Nanobody variants against a DUF2325 domain-containing protein

The surface covered by the nanobody lay mainly along the C-terminal helix of a DUF2325 domain-containing protein from Myxococcota, and extended onto a neighbouring strand and nearby loops. All structures and binding outcomes here were predicted by computation, and none came from an assay.

Target sequence: MRVGIVGGLDRSEQSYQRAVRAMGHELEHHTGYMRGHASLELERLVDRSDLVVIVTEVNSHGAVQTTRRLLRERSRPAVLVRKLGLSRLVALVEDHASALAAAPGR

Starting nanobody: QVQLQESGGGLVQPGGSLRLSCAASGFTISSHNMSWVRQAPEKGLEWVSTIVKVYGTKYYKDSVKGRFTVSRDNAKNTLYLQMNSLKPEDAAQYYCARIRPSARASGRLGFDLRGQGTQVTVSS

Backbone model:
């Protein structure tokens, strides 16, 4: 599973990467800073990710709205969290990985 | 003891609607990822929809997106599937299922509890 995070602190990225990779998954992070090509960057992140988590406490209003629009246009759920600590990230990844993997066996 | 009981199936015309219910006993439904699956005669079990426990995130099979809605009522400990714009290919025995919680390892699939099912028949 590939996890996209929009927002949150830059310094958390390495901790997020380590935790998600230890679970056998991949992570991509976008700070939520909006300039120039930001909509393309967010679109690429959404399209590459199986799960998109939007961190609202440290983000820009523009990034939150753009990411939500992109997910809505693709009929995909958005996961909004105010703060994203490592234990919450692990729980989200576990729950969503198990939900996506429970697609029917035949 | 621990069980799931589906209800709300029946006979409808194409384009009709049904609401399926899945009452859980012996456990708290909001503490698990829950799915709707279906099986037509001489076919394997087909995944339809999942609702994730923590934030209620909902996933749907592509062929039912926009027509089906999964939901839960935590006070009634009940899972629902609202089915609109029903098609003949939706006819099946419908089951709710509890997803096994140990998903740390990739490819760990399955349900650890399933009800007896409720029949949905769509006739022209």
């Amino acid at each position: 599973m590939r996890v996209g995070i929009v927002g949150g602190l830059d310094r958390s990225e390495q901790s997020y990467q380590r935790a998600v990779r230890a679970m056998g998954h991949e992570l991509e992070h976008h700070t939520g800073y909006m300039r120039g090509h930001a909509s393309l960057e967010l679109e690429r992140l959404v399209d590459r990710s199986d799960l998109v988590v939007i961190v609202t406490e440290v983000n820009s209003h523009g990034a939150v709205q753009t990411t939500r629009r992109l997910l809505r246009e693709r009929s995909r759920p958005a996961v909004l969290v105010r703060k994203l600590g490592l234990s919450r990230l692990v729980a989200l990844v576990e729950d969503h990985a198990s939900a996506l993997a429970a697609a029917p066996g035949r | 003891q621990v069980q799931l009981q589906e209800s709300g199936g029946g006979l409808v015309q194409p384009g009709g609607s049904l609401r399926l219910s899945c009452a859980a006993s012996g456990f708290t439904i909001s503490s698990h990822n829950m799915s709707w699956v279906r099986q037509a005669p001489e076919k394997g079990l087909e995944w339809v929809s999942t609702i994730v426990k923590v934030y209620g995130t909902k996933y749907y099979k592509d062929s039912v997106k926009g027509r089906f809605t999964v939901s839960r009522d935590n006070a009634k400990n009940t899972l629902y599937l609202q089915m609109n714009s029903l098609k003949p290919e939706d006819a099946a025995q419908y089951y709710c299922a509890r997803i096994r919680p140990s998903a740390r390892a990739s490819g760990r699939l399955g349900f650890d509890l399933r009800g007896q099912g409720t029949q949905v028949t769509v006739s022209s």

At the start, CDR2 lay over target Asp95 and His96, while CDR3 reached target Glu94, Ala101 and Ala102. Each step was made on the current lead, the best design up to that point, and compared with it. Residues belong to the binder unless marked as the target's.

When it came to Lys53Tyr with Phe111Met, predicted binding got worse. Lys53 in CDR2 had formed a salt bridge with target Asp95, and Phe111 in CDR3 had rested against target Ala102. The variant could not be placed reliably. Losing either the charge pair or the ring's packing may have hurt, and the starting design remained the lead.

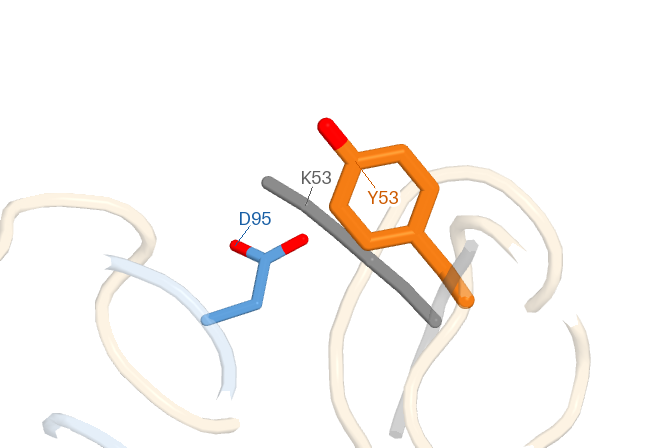
Lys53Tyr beside target Asp95, with the old side chain in gray, the new one in orange and the target in blue. Only one of the repeated predictions is pictured each time, with dashes for its possible hydrogen bonds; only those that persist from model to model count as bonds in the text.

As for Ile99Val with Ala103Lys, both in CDR3, the binder was predicted to bind better, and this became the current lead. The smaller Val99 kept isoleucine's contact with target Ala102. Binder Ala103 had only grazed target Ser98, whereas Lys103 lay against target Glu94. A positive side chain near that acid plausibly helped, although the two substitutions were not separated.

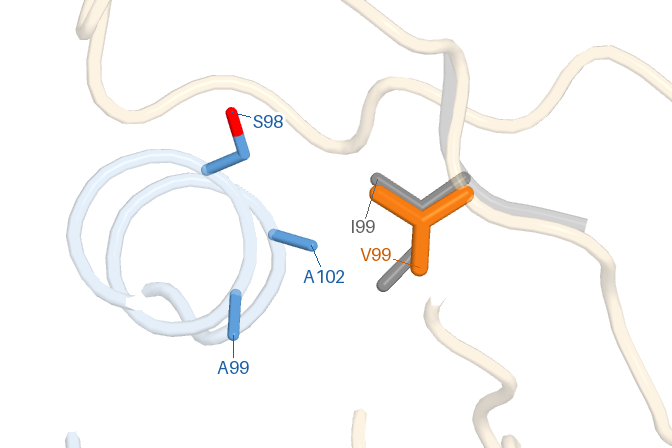
Ile99Val with target Ser98, Ala99 and Ala102.

Val52Asn with Arg108Trp was computed to be strongly affinity-reducing. Val52 in CDR2 had sat against target Asp95 and His96, while Arg108 in CDR3 had only brushed target Ala101 and Ala102. No dependable pose emerged. A polar amide may have suited the valine's close packing poorly, or tryptophan may have been too bulky.

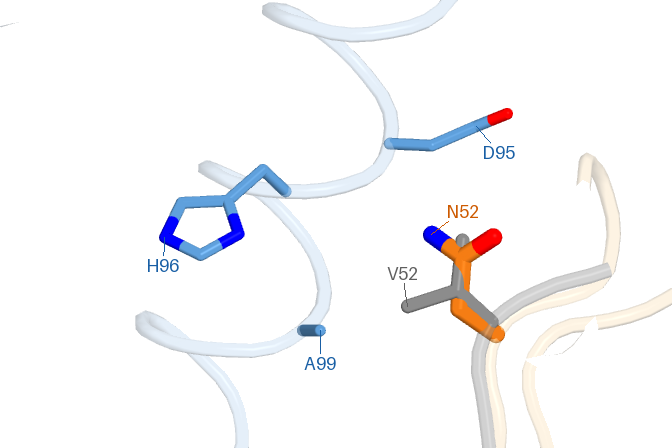
Val52Asn with target Asp95, His96 and Ala99.

With Val52Ile and Lys103Ser, modelled binding weakened. Ile52 kept target His96 but lost target Asp95, and Ser103 left target Glu94 without finding a steady partner. Thr50 and Val99 also came away from target Ala99 and Ala102, respectively, which suggested that the binder had shifted along the helix.

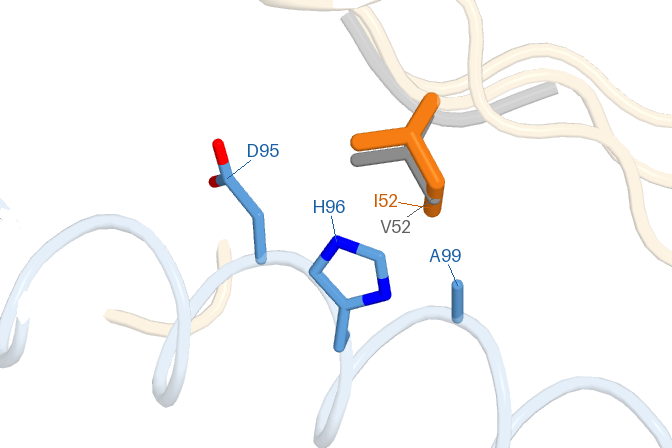
Val52Ile with target Asp95, His96 and Ala99.

The binder carrying Lys53Val and Arg108Leu ended up binding far worse in the prediction, with no trustworthy pose. A short, uncharged valine could not reproduce the salt bridge to target Asp95. Since Arg108 had made only marginal contact, the loss of Lys53 seemed the likelier cause, in keeping with the earlier tyrosine variant.

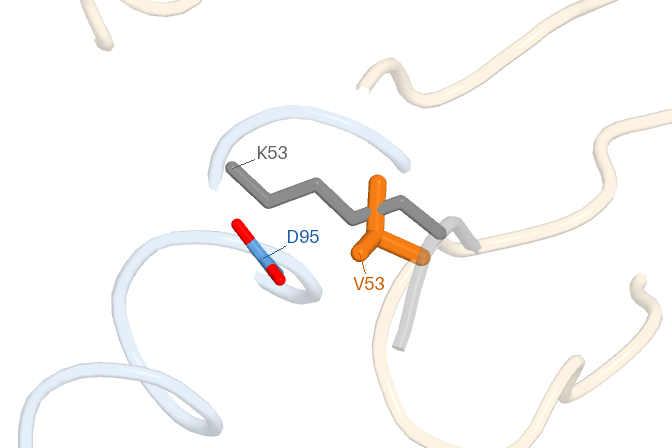
Lys53Val beside target Asp95.

Thr57Tyr with Phe111Met sharply reduced predicted affinity. Thr57 in CDR2 had fitted against target Pro77 and His96, where a large ring may have lacked room. Phe111 was again removed from its place at target Ala102. With no reliable structure, the two effects could not be told apart.

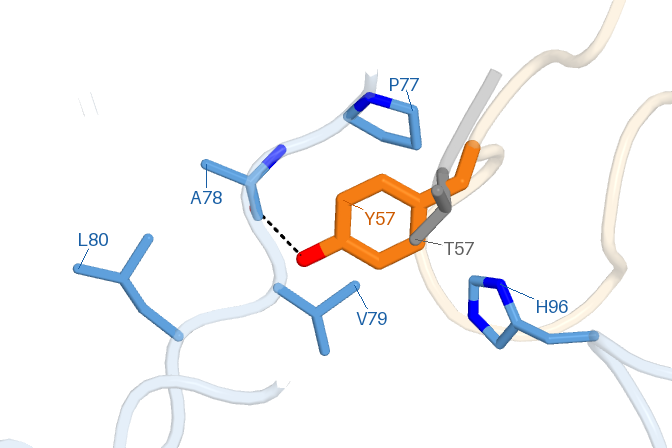
Thr57Tyr with target Pro77, Val79 and His96.

When it came to Tyr59Leu with Lys103Leu, computed binding got much worse and the pose became uncertain. Tyr59 in CDR2 had spanned target Pro77, His96 and Leu100 and hydrogen-bonded to the histidine. Leucine offered neither the ring nor the hydroxyl there, and at position 103 it removed the charge beside target Glu94.

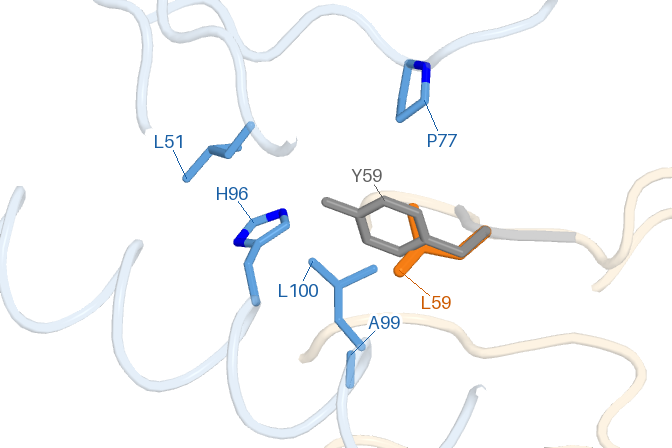
Tyr59Leu with target Pro77, His96 and Leu100.

As for Lys103Arg with Leu109Phe, the binder was expected to bind about as well as before, so the lead was unchanged. Arg103 left target Glu94 and only skimmed target Met23. Leu109 in CDR3 had met target Ala102 and Pro104, and phenylalanine kept just the proline. These particular contacts appeared to be dispensable.

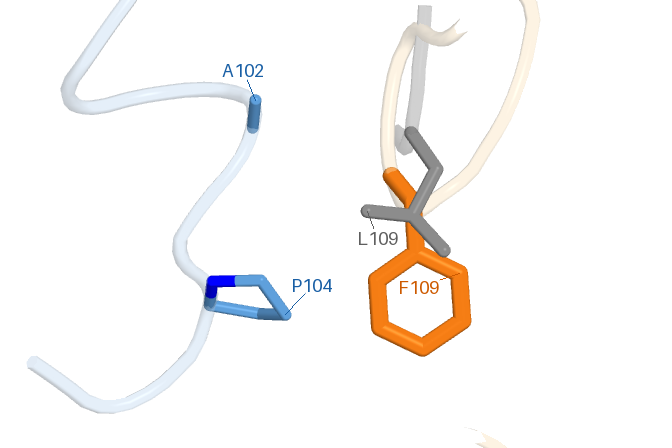
Leu109Phe with target Ala102 and Pro104.

Arg108Asn alone was affinity-neutral in the model and was not kept. Arginine's faint contact with target Ala101 and Ala102 disappeared, while framework Trp47 gained contact with target Arg106. Arg108 thus seemed to contribute little, pointing suspicion toward positions 52 and 53 in the earlier pairs, though tryptophan or leucine at 108 could have carried their own costs.

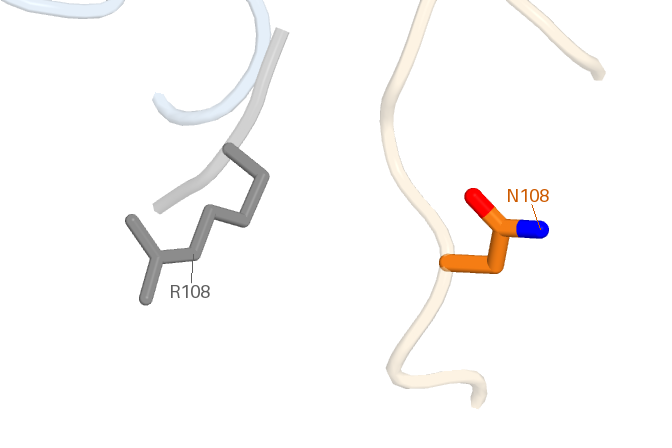
Arg108Asn, with the previous binder laid onto the new pose.

With Val54Leu and Ser102Ile, predicted binding improved, and both were carried forward. Val54 in CDR2 had scarcely reached target Asp95, but the longer leucine settled against target Ala91 and Leu92. Position 102 in CDR3 kept its backbone hydrogen bond to target Ser98, and Leu109 lost target Pro104. The new hydrophobic packing was a plausible explanation, though Ile102 may have shared in the gain.

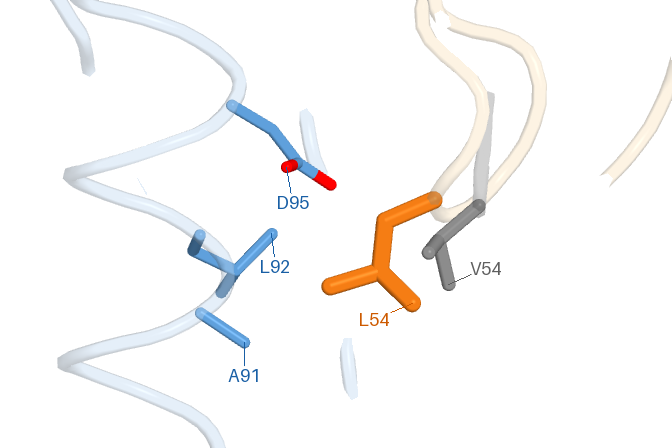
Val54Leu with target Ala91, Leu92 and Asp95.

After Tyr55Asp, the binder ended up binding better in the model and became the current lead. Tyr55 in CDR2 had lain on target Val81 and Leu92 and hydrogen-bonded to target Arg88. Aspartate instead hydrogen-bonded to target His96, and Leu54 gained contact with target Asp95. As the only substitution, it earned the credit, perhaps because a short hydrogen-bond acceptor seated the loop more closely on the helix.

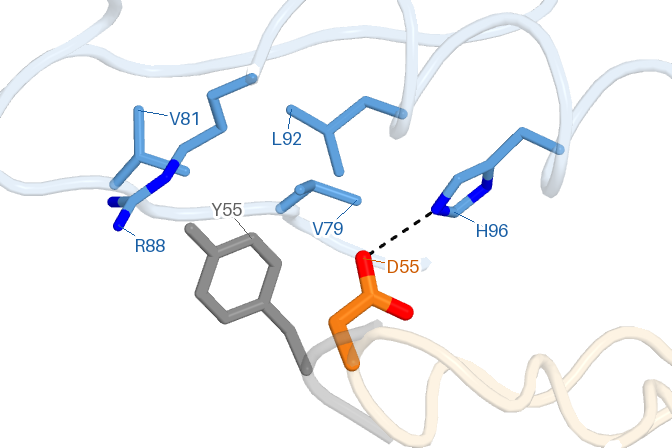
Tyr55Asp with target Val81, Arg88, Leu92 and His96.

Asp55Leu with Tyr59Met was predicted to be strongly affinity-reducing. Leu55 made only glancing contacts around target Val79 and Leu92. Met59 held target Ala99 and Leu100 but no longer reached target Pro77 or His96. Both positions lost their hydrogen bonds to that histidine, and a new one from Thr57 apparently did not compensate. Leu54 also lost target Asp95.

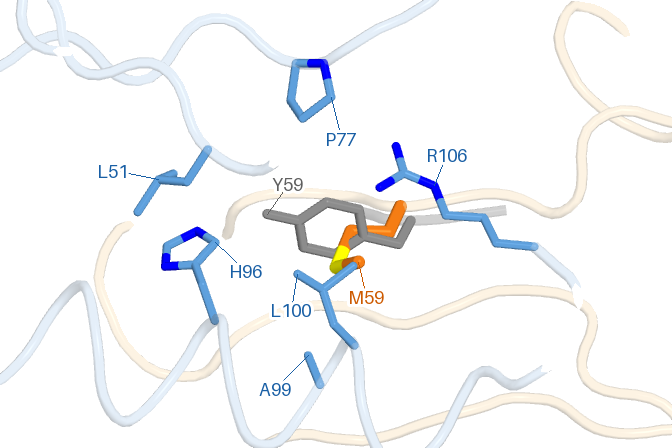
Tyr59Met with target Pro77, His96, Ala99 and Leu100.

When it came to Thr57Phe with Tyr59Phe, modelled binding fell steeply, and no pose was convincing. Phe59 preserved the ring but lacked the hydroxyl for bonding to target His96. Phe57 again put an aromatic group where threonine had fitted beside target Pro77. Either change could have been responsible.

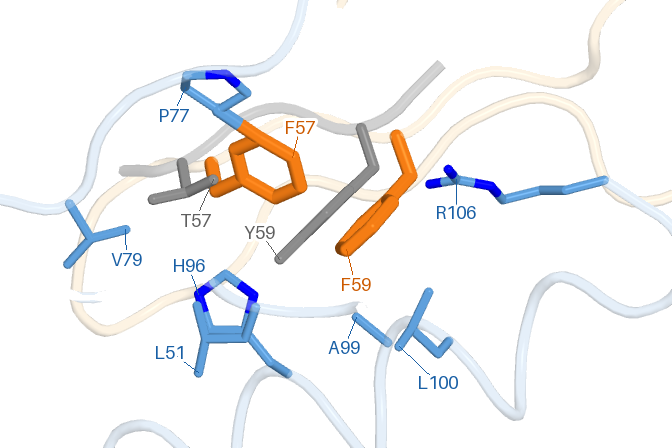
Tyr59Phe and Thr57Phe with target Pro77, His96 and Leu100.

As for Thr57Asn with Tyr59Asn, the binder was predicted to bind far worse and could not be positioned with confidence. Asparagine can form hydrogen bonds, but it offered little to replace the threonine methyl and tyrosine ring over target Pro77, His96 and Leu100. Polarity alone seemed insufficient for this patch.

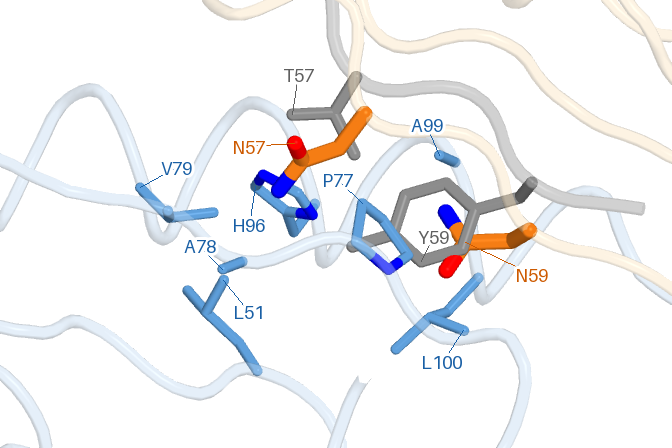
Tyr59Asn and Thr57Asn with target Pro77, His96 and Leu100.

Thr50Trp with Tyr59Thr greatly lowered computed affinity and left the pose unresolved. Thr50 in CDR2 had sat directly against target Ala99, probably leaving little space for tryptophan. Threonine at 59 was likely too short to cover the tyrosine's patch or reach target His96.

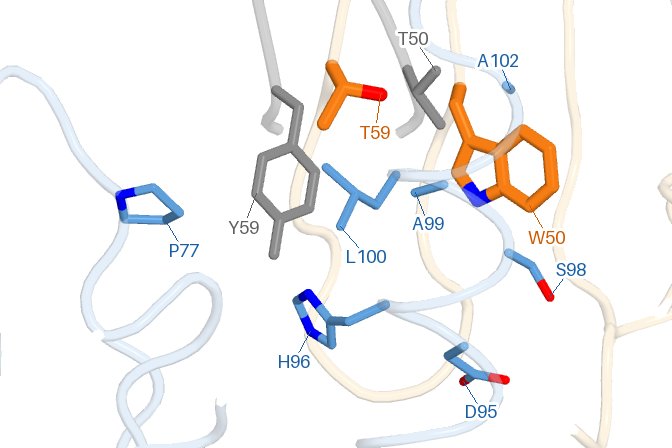
Tyr59Thr and Thr50Trp with target Pro77, His96, Ala99 and Leu100.

With Leu54Met and Lys58Trp, predicted binding got far worse. Leucine's packing against target Ala91, Leu92 and Asp95 dwindled to light contact with the alanine and aspartate. Lys58 in CDR2 had hardly met target Pro77, whereas tryptophan covered target Ser75, Arg76 and Pro77. That added contact may have pulled CDR2 off the helix, or simply failed to offset the loss at 54.

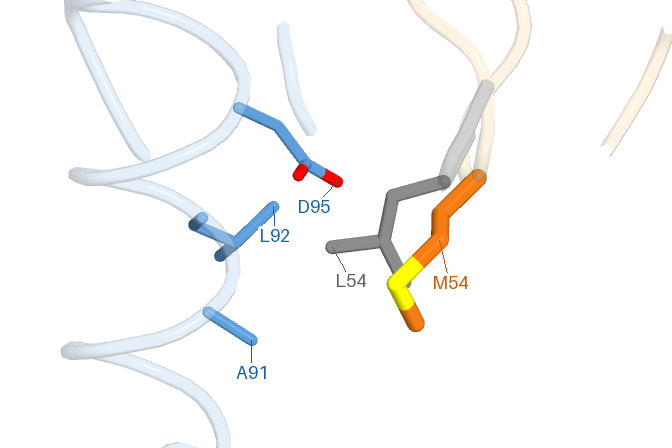
Leu54Met with target Ala91, Leu92 and Asp95.

The binder carrying Leu54Arg and Leu109His ended up with better predicted binding and became the current lead. Arg54 exchanged leucine's packing for a salt bridge to target Asp95, the acid also engaged by Lys53. His109 stayed against target Ala101, while Asn33 in CDR1 gained contact with target Ala99 and Tyr59 lost it. The charge pair was a reasonable explanation, but it was not tested alone.

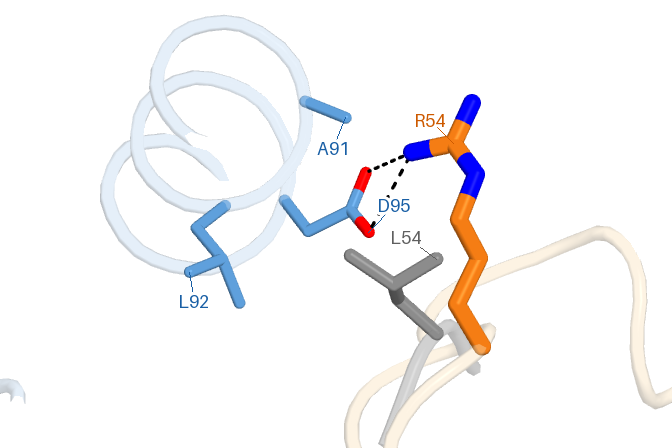
Leu54Arg with target Ala91, Leu92 and Asp95.

Lys58Glu with His109Gly was affinity-enhancing in the model, and both were kept. The direct contacts did not explain this: Glu58 grazed target Pro77 as lysine had, and Gly109 retained only a trace of the contact with target Ala101. Elsewhere, Ile102 gained target Ala97 and Ala105 gained target His25, while Asn33 lost target Ala99. Glycine's flexibility may have let CDR3 settle differently.

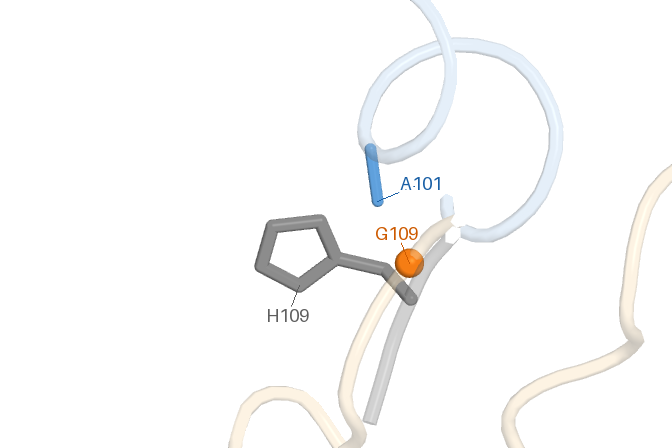
His109Gly beside target Ala101.

When it came to Thr57Ile, predicted binding stayed about where it was, and the lead kept threonine. Isoleucine maintained contact with target Pro77 and His96 and added target Val79, while Arg54 gained packing against target Ala91 and Asp95. The extra contacts brought no clear benefit, but suggested that a branched shape was enough at 57, without a hydroxyl.

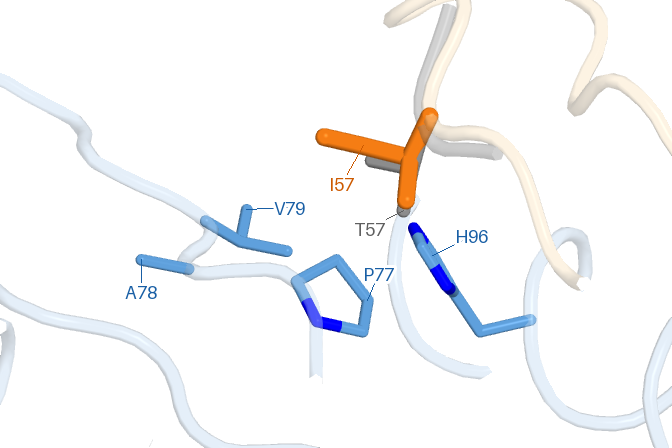
Thr57Ile with target Pro77, Val79 and His96.

The best design overall carried Val54Arg, Tyr55Asp, Lys58Glu, Ile99Val, Ser102Ile, Ala103Lys and Leu109Gly relative to the start. It was predicted to bind far better than the starting nanobody, and its interface was modelled with confidence.

Its sequence: QVQLQESGGGLVQPGGSLRLSCAASGFTISSHNMSWVRQAPEKGLEWVSTIVKRDGTEYYKDSVKGRFTVSRDNAKNTLYLQMNSLKPEDAAQYYCARVRPIKRASGRGGFDLRGQGTQVTVSS

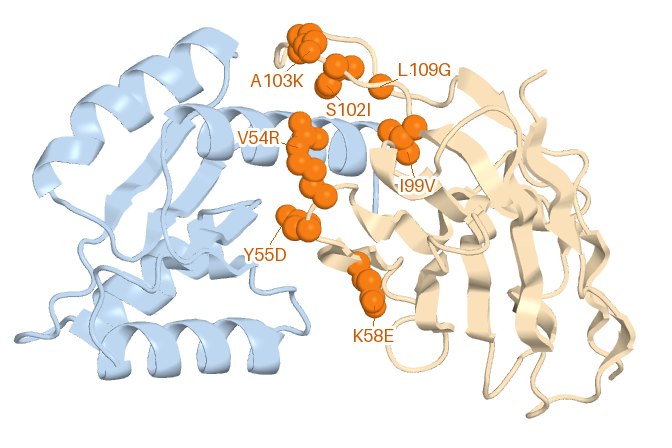
The whole final complex, with the target in pale blue, the binder in pale orange and side chains that differ from the start as orange spheres.

The predictions favored a binder whose CDR2 was organized around target Asp95 and His96. The acid was best served by long, positive side chains, Lys53 and Arg54, with Val52 packed alongside. The histidine was best served by hydrogen bonds from a short Asp55 and from Tyr59, whose ring also covered target Pro77, Ala99 and Leu100. Compact, branched residues suited the nearby positions: threonine at 50, and threonine or isoleucine at 57.

In CDR3, the favored arrangement placed hydrophobic Val99, Ile102 and Phe111 along target Ala97, Ser98 and Ala102, with Arg104 and Ala105 bonding to the backbone of target Ala22 and Met23. Positions 103, 108 and 109 appeared more tolerant of change. The predictions disfavored every variant that replaced Val52, Lys53, Tyr59 or Phe111, or put an aromatic ring at 50, 57 or 58. Those cautions all came from paired substitutions, and the most consistently supported was to keep Tyr59.